# A nanobody against an FeS cluster biogenesis protein

A phenylalanine on one strand of the target, an FeS cluster biogenesis domain-containing protein, lay where two loops of the starting nanobody met. CDR1 reached it from beside a target helix, while CDR3 ran along the strand itself. Every structure here was predicted, and every verdict on binding was computed from those structures rather than measured.

Target sequence: MSADTTTEQITSDGIVLTDAAALKVKALLAAEGREDLTLRVAVQPGGCSGLRYQLFFDDRSLDGDVTKDFNGVGVVTDRMSSPYLGGATIDFVDTIEKQGFTIDNPNAGSSCACGDSFS

Starting nanobody: QLQLVESGGGLVQAGGSMRLSCAASGTSFIYAAGWHRQAPGKQRELVARIIFGRTYYDDSVKGRFTISRDNTKNTVYLQMNSLKVEDTAVYYCAAAIGILLDDDEDLAYWGQGTQVTVSS

Here is the predicted structure of the unmutated complex.
């Protein structure tokens, strides 16, 4: 029996930025004259209430950053955050009651110490 | 760490004008910014806010105050015209860098405040 196994790497290739979110980011950066910025996505482990996402504009390039382009919008994740963001969707909500960016992560079904969704 | 430094306050006669500045350091971009004020014996109140280039003004200052942002300097301004004695207060700059809708507002940052005194 062969003992050879393929080591799989976790990447941020599964992150999706919706067309609505990409357009809004482009509009924001163009209006501010800061088209040099990228959209950084970070995750910090949370307690049983879930992960804490951070989404902000950044001009840094860090070792281990993973980048992906969505219609001219650079999305960057750091090495520590990337494993938690596969399949995550960044969207923009624009309703009468609220306006802003959201992150939806279907991997929220992963267990945590509290027996709920995401770890 | 984001730091906010207000400037431009002082004494001005009623009917006059004044411009407050809020310089931000330690960040690449400020998503949301605003000015609050607190008059003696009163609660701090929102005066003006800018988010996505959209502006909001308290009814008491509409048409007299203008919030703006310098895209390249991470600086937020409050232009105050037709000042009234009731505008006398300490004015505070506030800002946030995170852009998520339901994000922790716990990253909201505040300056130390600048006194504006409007004399009659």
């Amino acid at each position: 029996m062969s003992a050879d196994t393929t080591t799989e790497q976790i990447t941020s290739d599964g992150i999706v930025l919706t067309d609505a979110a990409a357009l809004k980011v482009k509009a924001l950066l163009a209006a501010e004259g800061r088209e040099d910025l990228t959209l950084r996505v970070a995750v910090q482990p949370g307690g049983c209430s879930g992960l804490r996402y951070q989404l902000f504009f950044d001009d840094r390039s860090l070792d281990g950053d993973v980048t992906k382009d969505f219609n001219g919008v650079g999305v960057v994740t750091d090495r520590m955050s990337s494993p938690y963001l596969g399949g995550a969707t960044i969207d923009f909500v624009d309703t009468i009651e609220k306006q802003g960016f959201t992150i939806d992560n279907p991997n929220a079904g992963s267990s945590c110490a509290c027996g709920d969704s995401f770890s | 760490q984001l730091q906010l430094v207000e400037s431009g306050g002082g004494l001005v006669q009623a009917g006059g004008s004044m411009r407050l500045s809020c310089a931000a350091s330690g960040t690449s971009f400020i998503y949301a910014a605003g000015w609050h004020r607190q008059a003696p014996g009163k609660q701090r109140e929102l005066v003006a806010r800018i988010i996505f280039g959209r502006t909001y003004y308290d009814d008491s200052v509409k048409g007299r105050f203008t919030i703006s942002r310098d895209n390249t300097k991470n600086t937020v301004y409050l232009q105050m015209n037709s000042l009234k004695v009731e505008d006398t207060a300490v004015y505070y700059c506030a800002a946030a860098i995170g852009i998520l809708l339901d994000d922790d507002e716990d990253l909201a940052y505040w300056g130390q405040g600048t006194q504006v005194t409007v004399s009659s």

Residues are numbered sequentially along each chain, not by an antibody scheme. Each trial made one edit to the template, meaning the best binder so far.

## The acidic stretch of CDR3

The first trial changed D to E at position 104, where the aspartate had no steady contact with the target. With glutamate in place, predicted binding was about the same as for the template. The longer side chain found no partner either, although binder L107 now rested against target Q54. The template kept D104.

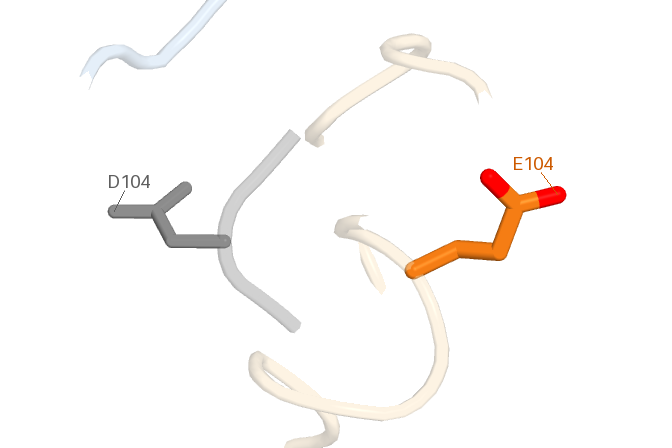
D to E at position 104, old side chain gray and new orange, with no target residue (blue in other close-ups) near enough to draw. Throughout, dashed lines are the polar contacts of just the one model drawn; the discussion ignores those that don't recur across predictions.

Binder D106 formed a salt bridge with target R52, and the next edit was D to F at position 106. Modelled binding was essentially unaffected. The phenylalanine made no lasting contact, which suggests that the lost salt bridge had contributed little, as is common for charge pairs exposed to water. The edit was not kept.

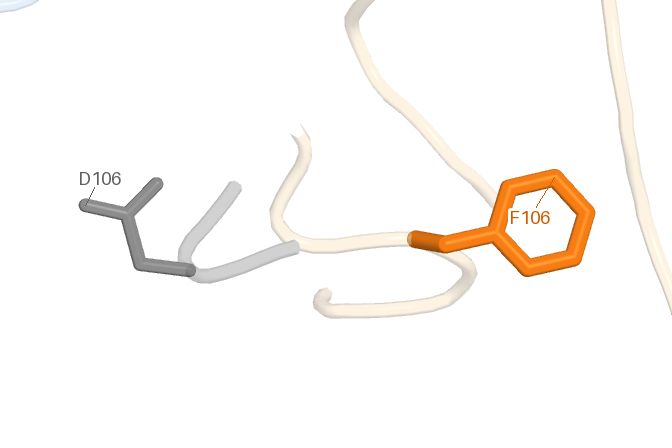
D to F at position 106, with the old binder laid onto the new pose and no target residue in range.

## CDR3 along the target strands

L to F at position 100 replaced a leucine nestled against target Y53, L55, T102 and I103. What this did was sharply reduce predicted binding. The variant could not be placed on the target with confidence, so its contacts were unknown. A rigid aromatic ring may have fitted poorly in a space that suited leucine.

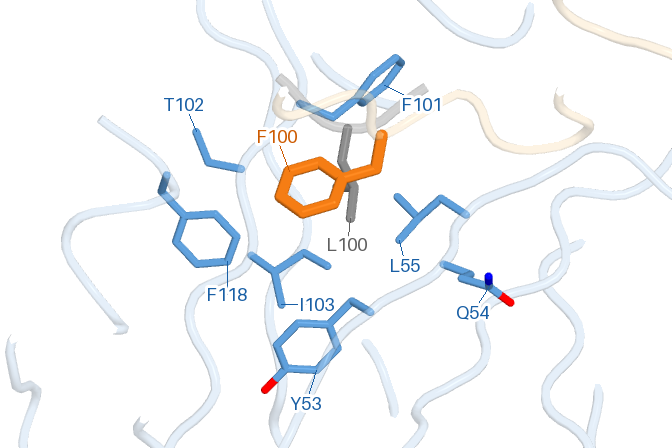
L to F at position 100, with target Y53, Q54, L55, F101, T102, I103 and F118.

The neighbouring edit was I to P at position 99. The isoleucine lay against target L55, F57 and F101, and its backbone was hydrogen-bonded to that of L55. Relative to the template, the variant greatly reduced computed binding, and no reliable pose emerged. Proline lacks a backbone NH and disrupts strand pairing, so it probably compromised both the hydrogen bond and the hydrophobic fit.

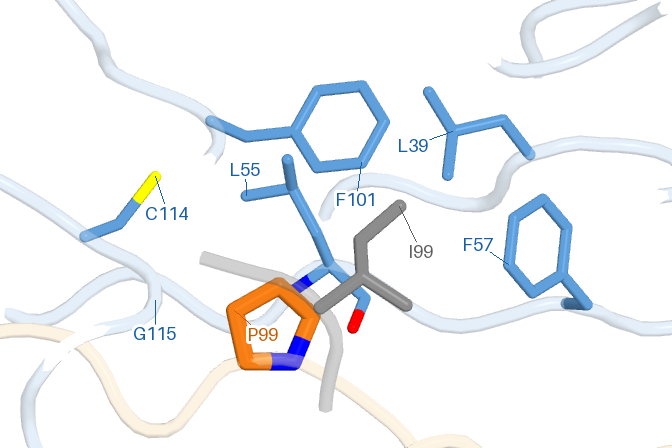
I to P at position 99, with target residues including L39, L55, F57 and F101.

G to H at position 98 added a side chain where glycine had only grazed target L55 and F56. With histidine in place, predicted binding was weaker than for the template. The ring did contact target Q54, but accommodating its bulk beside the strand may have cost more than that contact returned. The starting design remained the template.

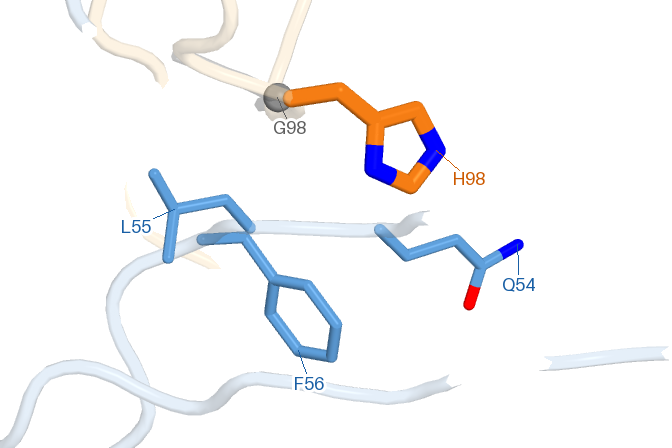
G to H at position 98, with target Q54, L55 and F56.

## CDR1 beside the target helix

Y to L at position 31 replaced a tyrosine that only brushed target L28. Modelled binding suffered. The leucine gained a contact with target F57, so the contacts alone did not explain the loss. The tyrosine may have helped to hold the binder's own loops in shape.

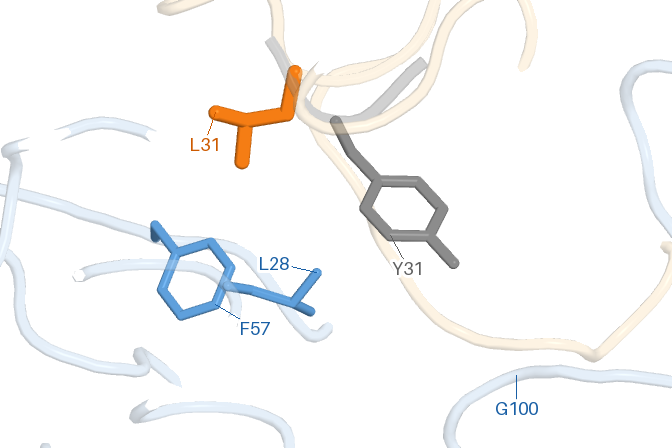
Y to L at position 31, with target L28, F57 and G100.

The same tyrosine, at the edge of target L28, was next changed from Y to D at position 31. The effect was to reduce predicted binding, and the pose was uncertain. Aspartate would have removed any support from the ring while bringing a charge near a hydrophobic surface. The template kept Y31.

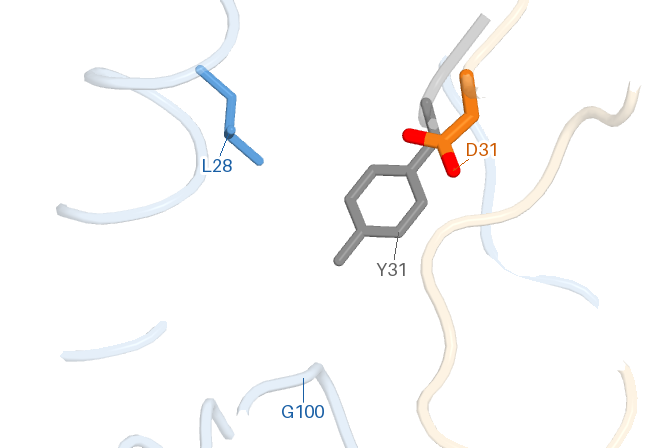
Y to D at position 31, with target L28 and G100.

F to H at position 29 altered a ring that sat against target E32, L37 and F57. Relative to the template, this did essentially nothing to computed binding. Histidine held on to L37 and F57 but not E32, suggesting that a more polar flat ring could do much the same job. The phenylalanine stayed.

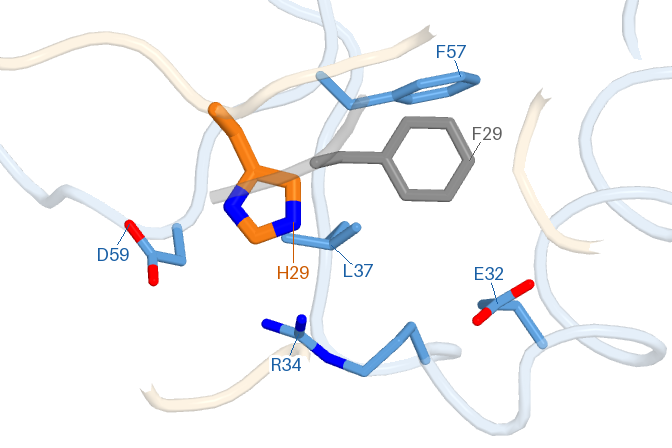
F to H at position 29, with target E32, R34, L37, F57 and D59.

## Around target L55 and L28

G to I at position 98 returned to the CDR3 glycine that skimmed target L55 and F56. With isoleucine in place, predicted binding was far weaker than for the template, and no dependable pose was found. A bulky side chain that branches close to the backbone may have crowded the loop away from the target strand.

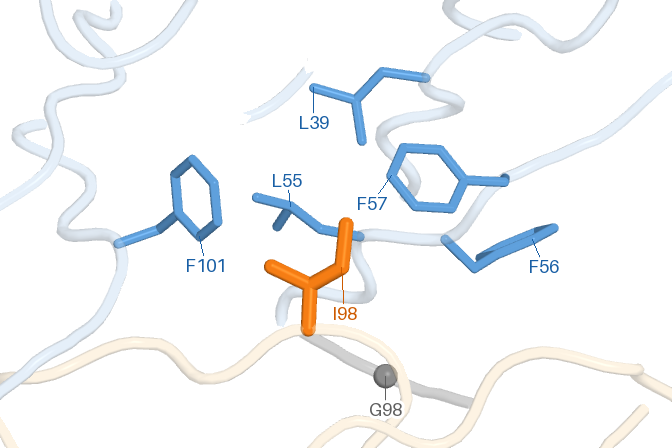
G to I at position 98, with target L39, L55, F56, F57 and F101.

In CDR2, F to A at position 52 removed a ring that leaned on target L28. Modelled binding improved, and the variant became the template. Alanine scarcely reached L28, but binder F29 gained a contact with target L29. The large ring may have kept the binder from settling against the helix, in which case its own contact had come at a cost.

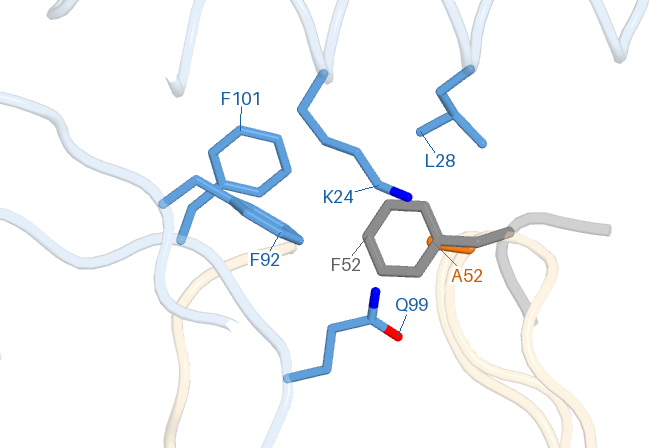
F to A at position 52, with target K24, L28, F92, Q99 and F101.

On this template came G to N at position 98, where glycine still made only glancing contact with target L55 and F56. The edit left predicted binding about as it was and was not carried forward. Asparagine hydrogen-bonded to the backbone of target Y53 and L55, while binder F29 lost its contact with target R34. The gain and loss may have offset each other.

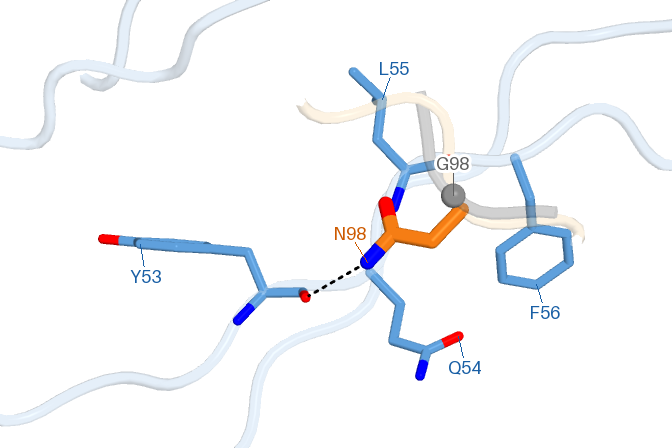
G to N at position 98, with target Y53, Q54, L55 and F56.

Y to L at position 31 was then tried alongside binder A52, with the tyrosine now lightly touching target L28 and F101. Relative to the template, the variant greatly reduced computed binding and could not be positioned reliably. Any structural support from the tyrosine may have mattered more once the ring at position 52 was gone.

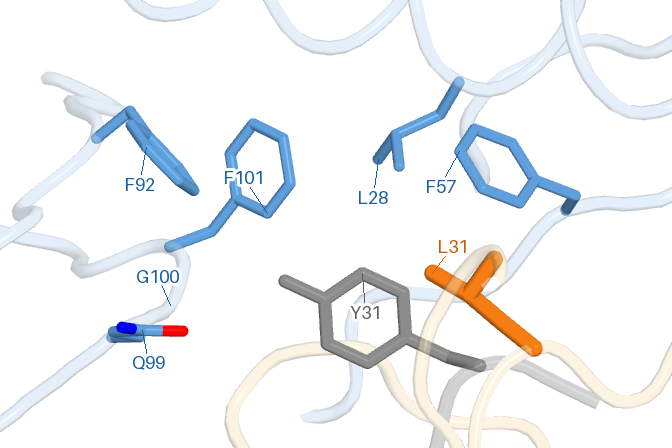
Y to L at position 31, with target L28, F57, F92, Q99, G100 and F101.

G to S at position 53 changed a CDR2 glycine that had no regular partner on the target. With serine in place, predicted binding was about the same as for the template. Serine formed a hydrogen bond to target K24, perhaps one worth little more than the bonds to water that it replaced. The glycine was retained.

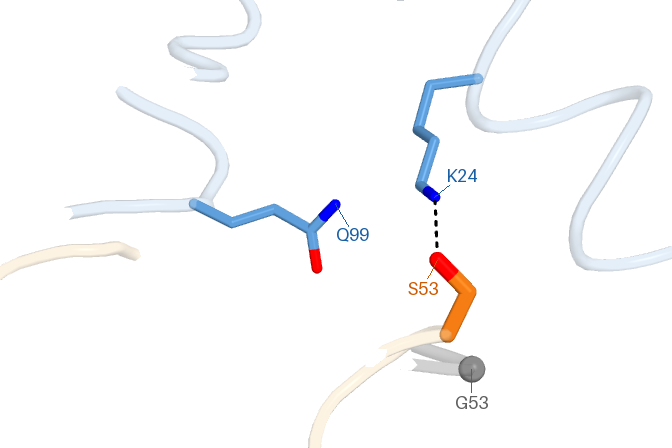
G to S at position 53, with target K24 and Q99.

## The base of CDR3

A to P at position 108 involved an alanine with no steady target contact. Modelled binding improved, and P108 joined A52 in the template. Proline made no steady contact either, so direct interactions did not account for the gain. Because proline restricts its own backbone, it may have favored a loop shape suited to the target.

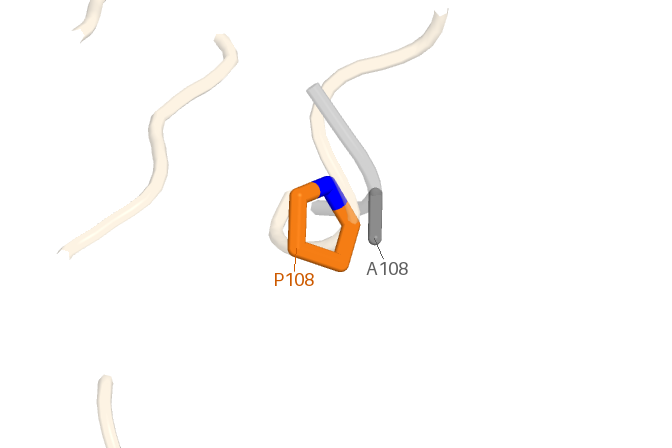
A to P at position 108, with no target residue close enough to draw.

G to N at position 98 was tried on this template too, again replacing a glycine that grazed target L55 and F56. What it did here was boost predicted binding, and it was carried forward. Asparagine made the same hydrogen bonds to the backbone of target Y53 and L55. Binder S28 gained contact with target L37, and binder L100 with target F101, while binder F29 and Y31 drew away from target L28, and binder L101 from target K98.

A compact amide able to bond to the strand probably suited this spot better than histidine or isoleucine. The two asparagine trials differed only at position 108, so the proline may have helped those bonds pay off.

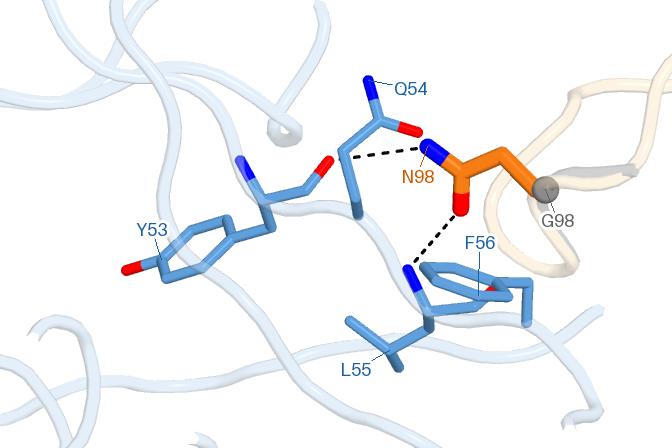
G to N at position 98, beside target Y53, Q54, L55 and F56.

I to L at position 97 moved the branch point of a side chain resting on target F56. This did essentially nothing to computed binding. Leucine only skimmed target L55 and F56, which suggests that close packing here was not critical. The template kept I97.

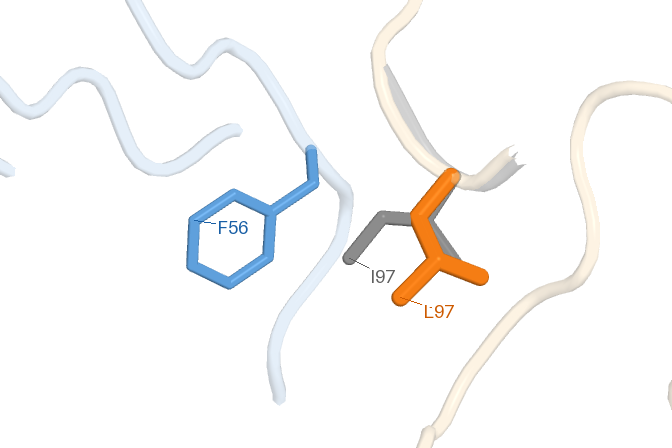
I to L at position 97, with target F56.

## The patches around target F101 and F57

L to G at position 100 removed a side chain that by now touched target L55, F101, T102, I103 and D116. With glycine in place, predicted binding was weaker than for the template. Only faint contacts with L55 and F101 remained. The likely cost was lost hydrophobic burial, perhaps together with a looser loop.

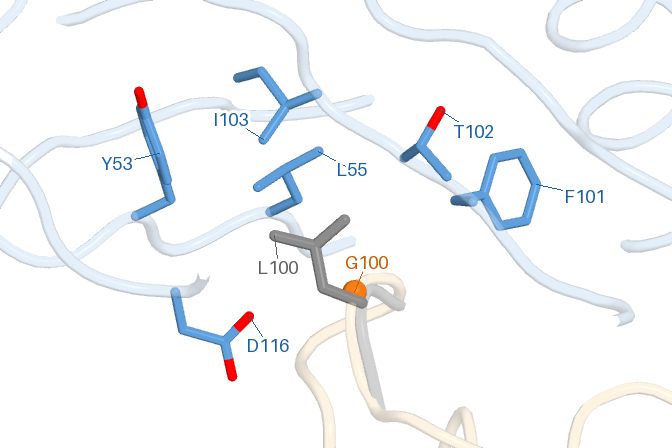
L to G at position 100, with target Y53, L55, F101, T102, I103 and D116.

L to R at position 100 exchanged the same leucine, with the same contacts, for a long, charged residue. Modelled binding suffered. Arginine hardly reached target F101 and formed no salt bridge with target D116. Binder L101 moved onto target Y53, L55 and F101, while binder I97 lost target F56, binder N98 its bond to target Y53, and binder I99 target L39. The loop seemed to have shifted to offer the patch another leucine, at its neighbours' expense.

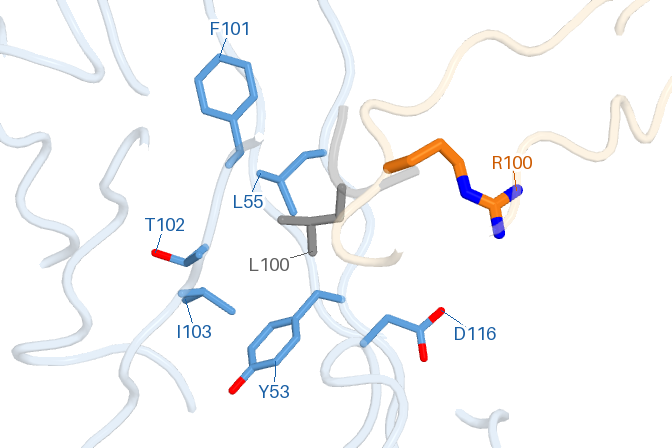
L to R at position 100, with target Y53, L55, F101, T102, I103 and D116.

F to N at position 29 replaced the CDR1 ring, which now lay against target L29, E32, R34, L37 and F57. The effect was to reduce predicted binding. Asparagine kept only L37 and F57, and binder S28 lost its contact with target L37. Histidine had been tolerated with those same two contacts on an earlier template, so a ring's broad face may have been what mattered.

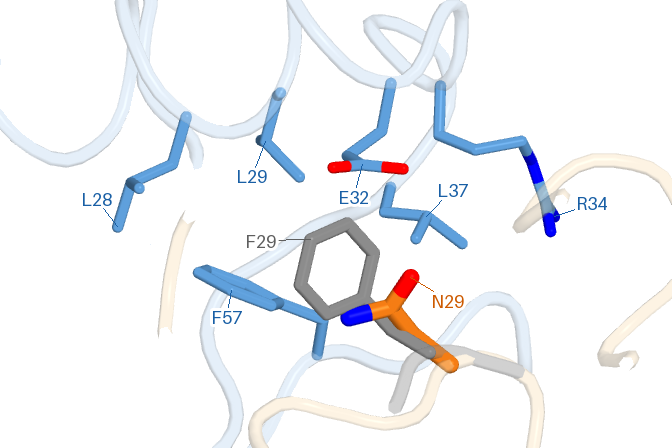
F to N at position 29, with target L28, L29, E32, R34, L37 and F57.

## The whole interface

The best design of the series carried three edits: F to A at position 52, G to N at position 98 and A to P at position 108. Its predicted binding was far better than that of the starting design, and its interface was modelled with confidence.

Final nanobody: QLQLVESGGGLVQAGGSMRLSCAASGTSFIYAAGWHRQAPGKQRELVARIIAGRTYYDDSVKGRFTISRDNTKNTVYLQMNSLKVEDTAVYYCAAAINILLDDDEDLPYWGQGTQVTVSS

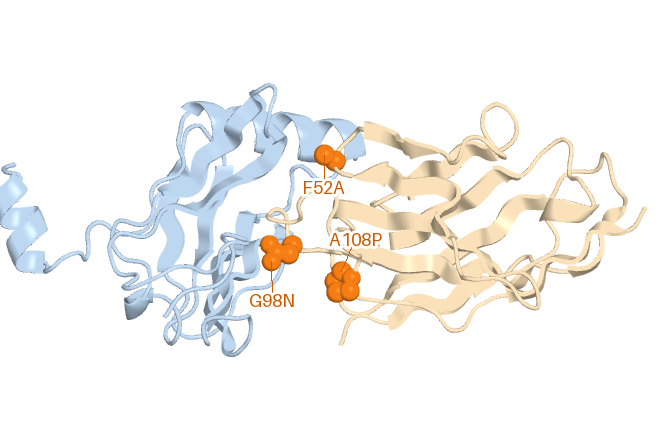
The final complex, with the target pale blue, the binder pale orange and the side chains that differ from the start as orange spheres.

The predictions favored a CDR3 lying along the target strand that holds L55. Binder I99 paired with that strand's backbone and covered target L39, L55, F57 and F101. Position 100 did best with leucine, a medium-sized aliphatic side chain. At position 98, asparagine bonded to the target backbone, though it came out ahead only with proline at position 108.

On the helix side, the models favored an aromatic ring at binder position 29, tyrosine at 31 and the small alanine at 52. Binder S28, R69 and N71 supplied polar contacts among target E32, R34 and D59, and binder D102 paired with target K98, but no trial tested these. Nor did any test the like charges of binder E105 and target D116, which lay close together.

The edits at binder positions 53, 97, 104 and 106 made little computed difference. The predictions argued against proline at 99, histidine or isoleucine at 98, phenylalanine, glycine or arginine at 100, and the loss of the ring at 29 or 31.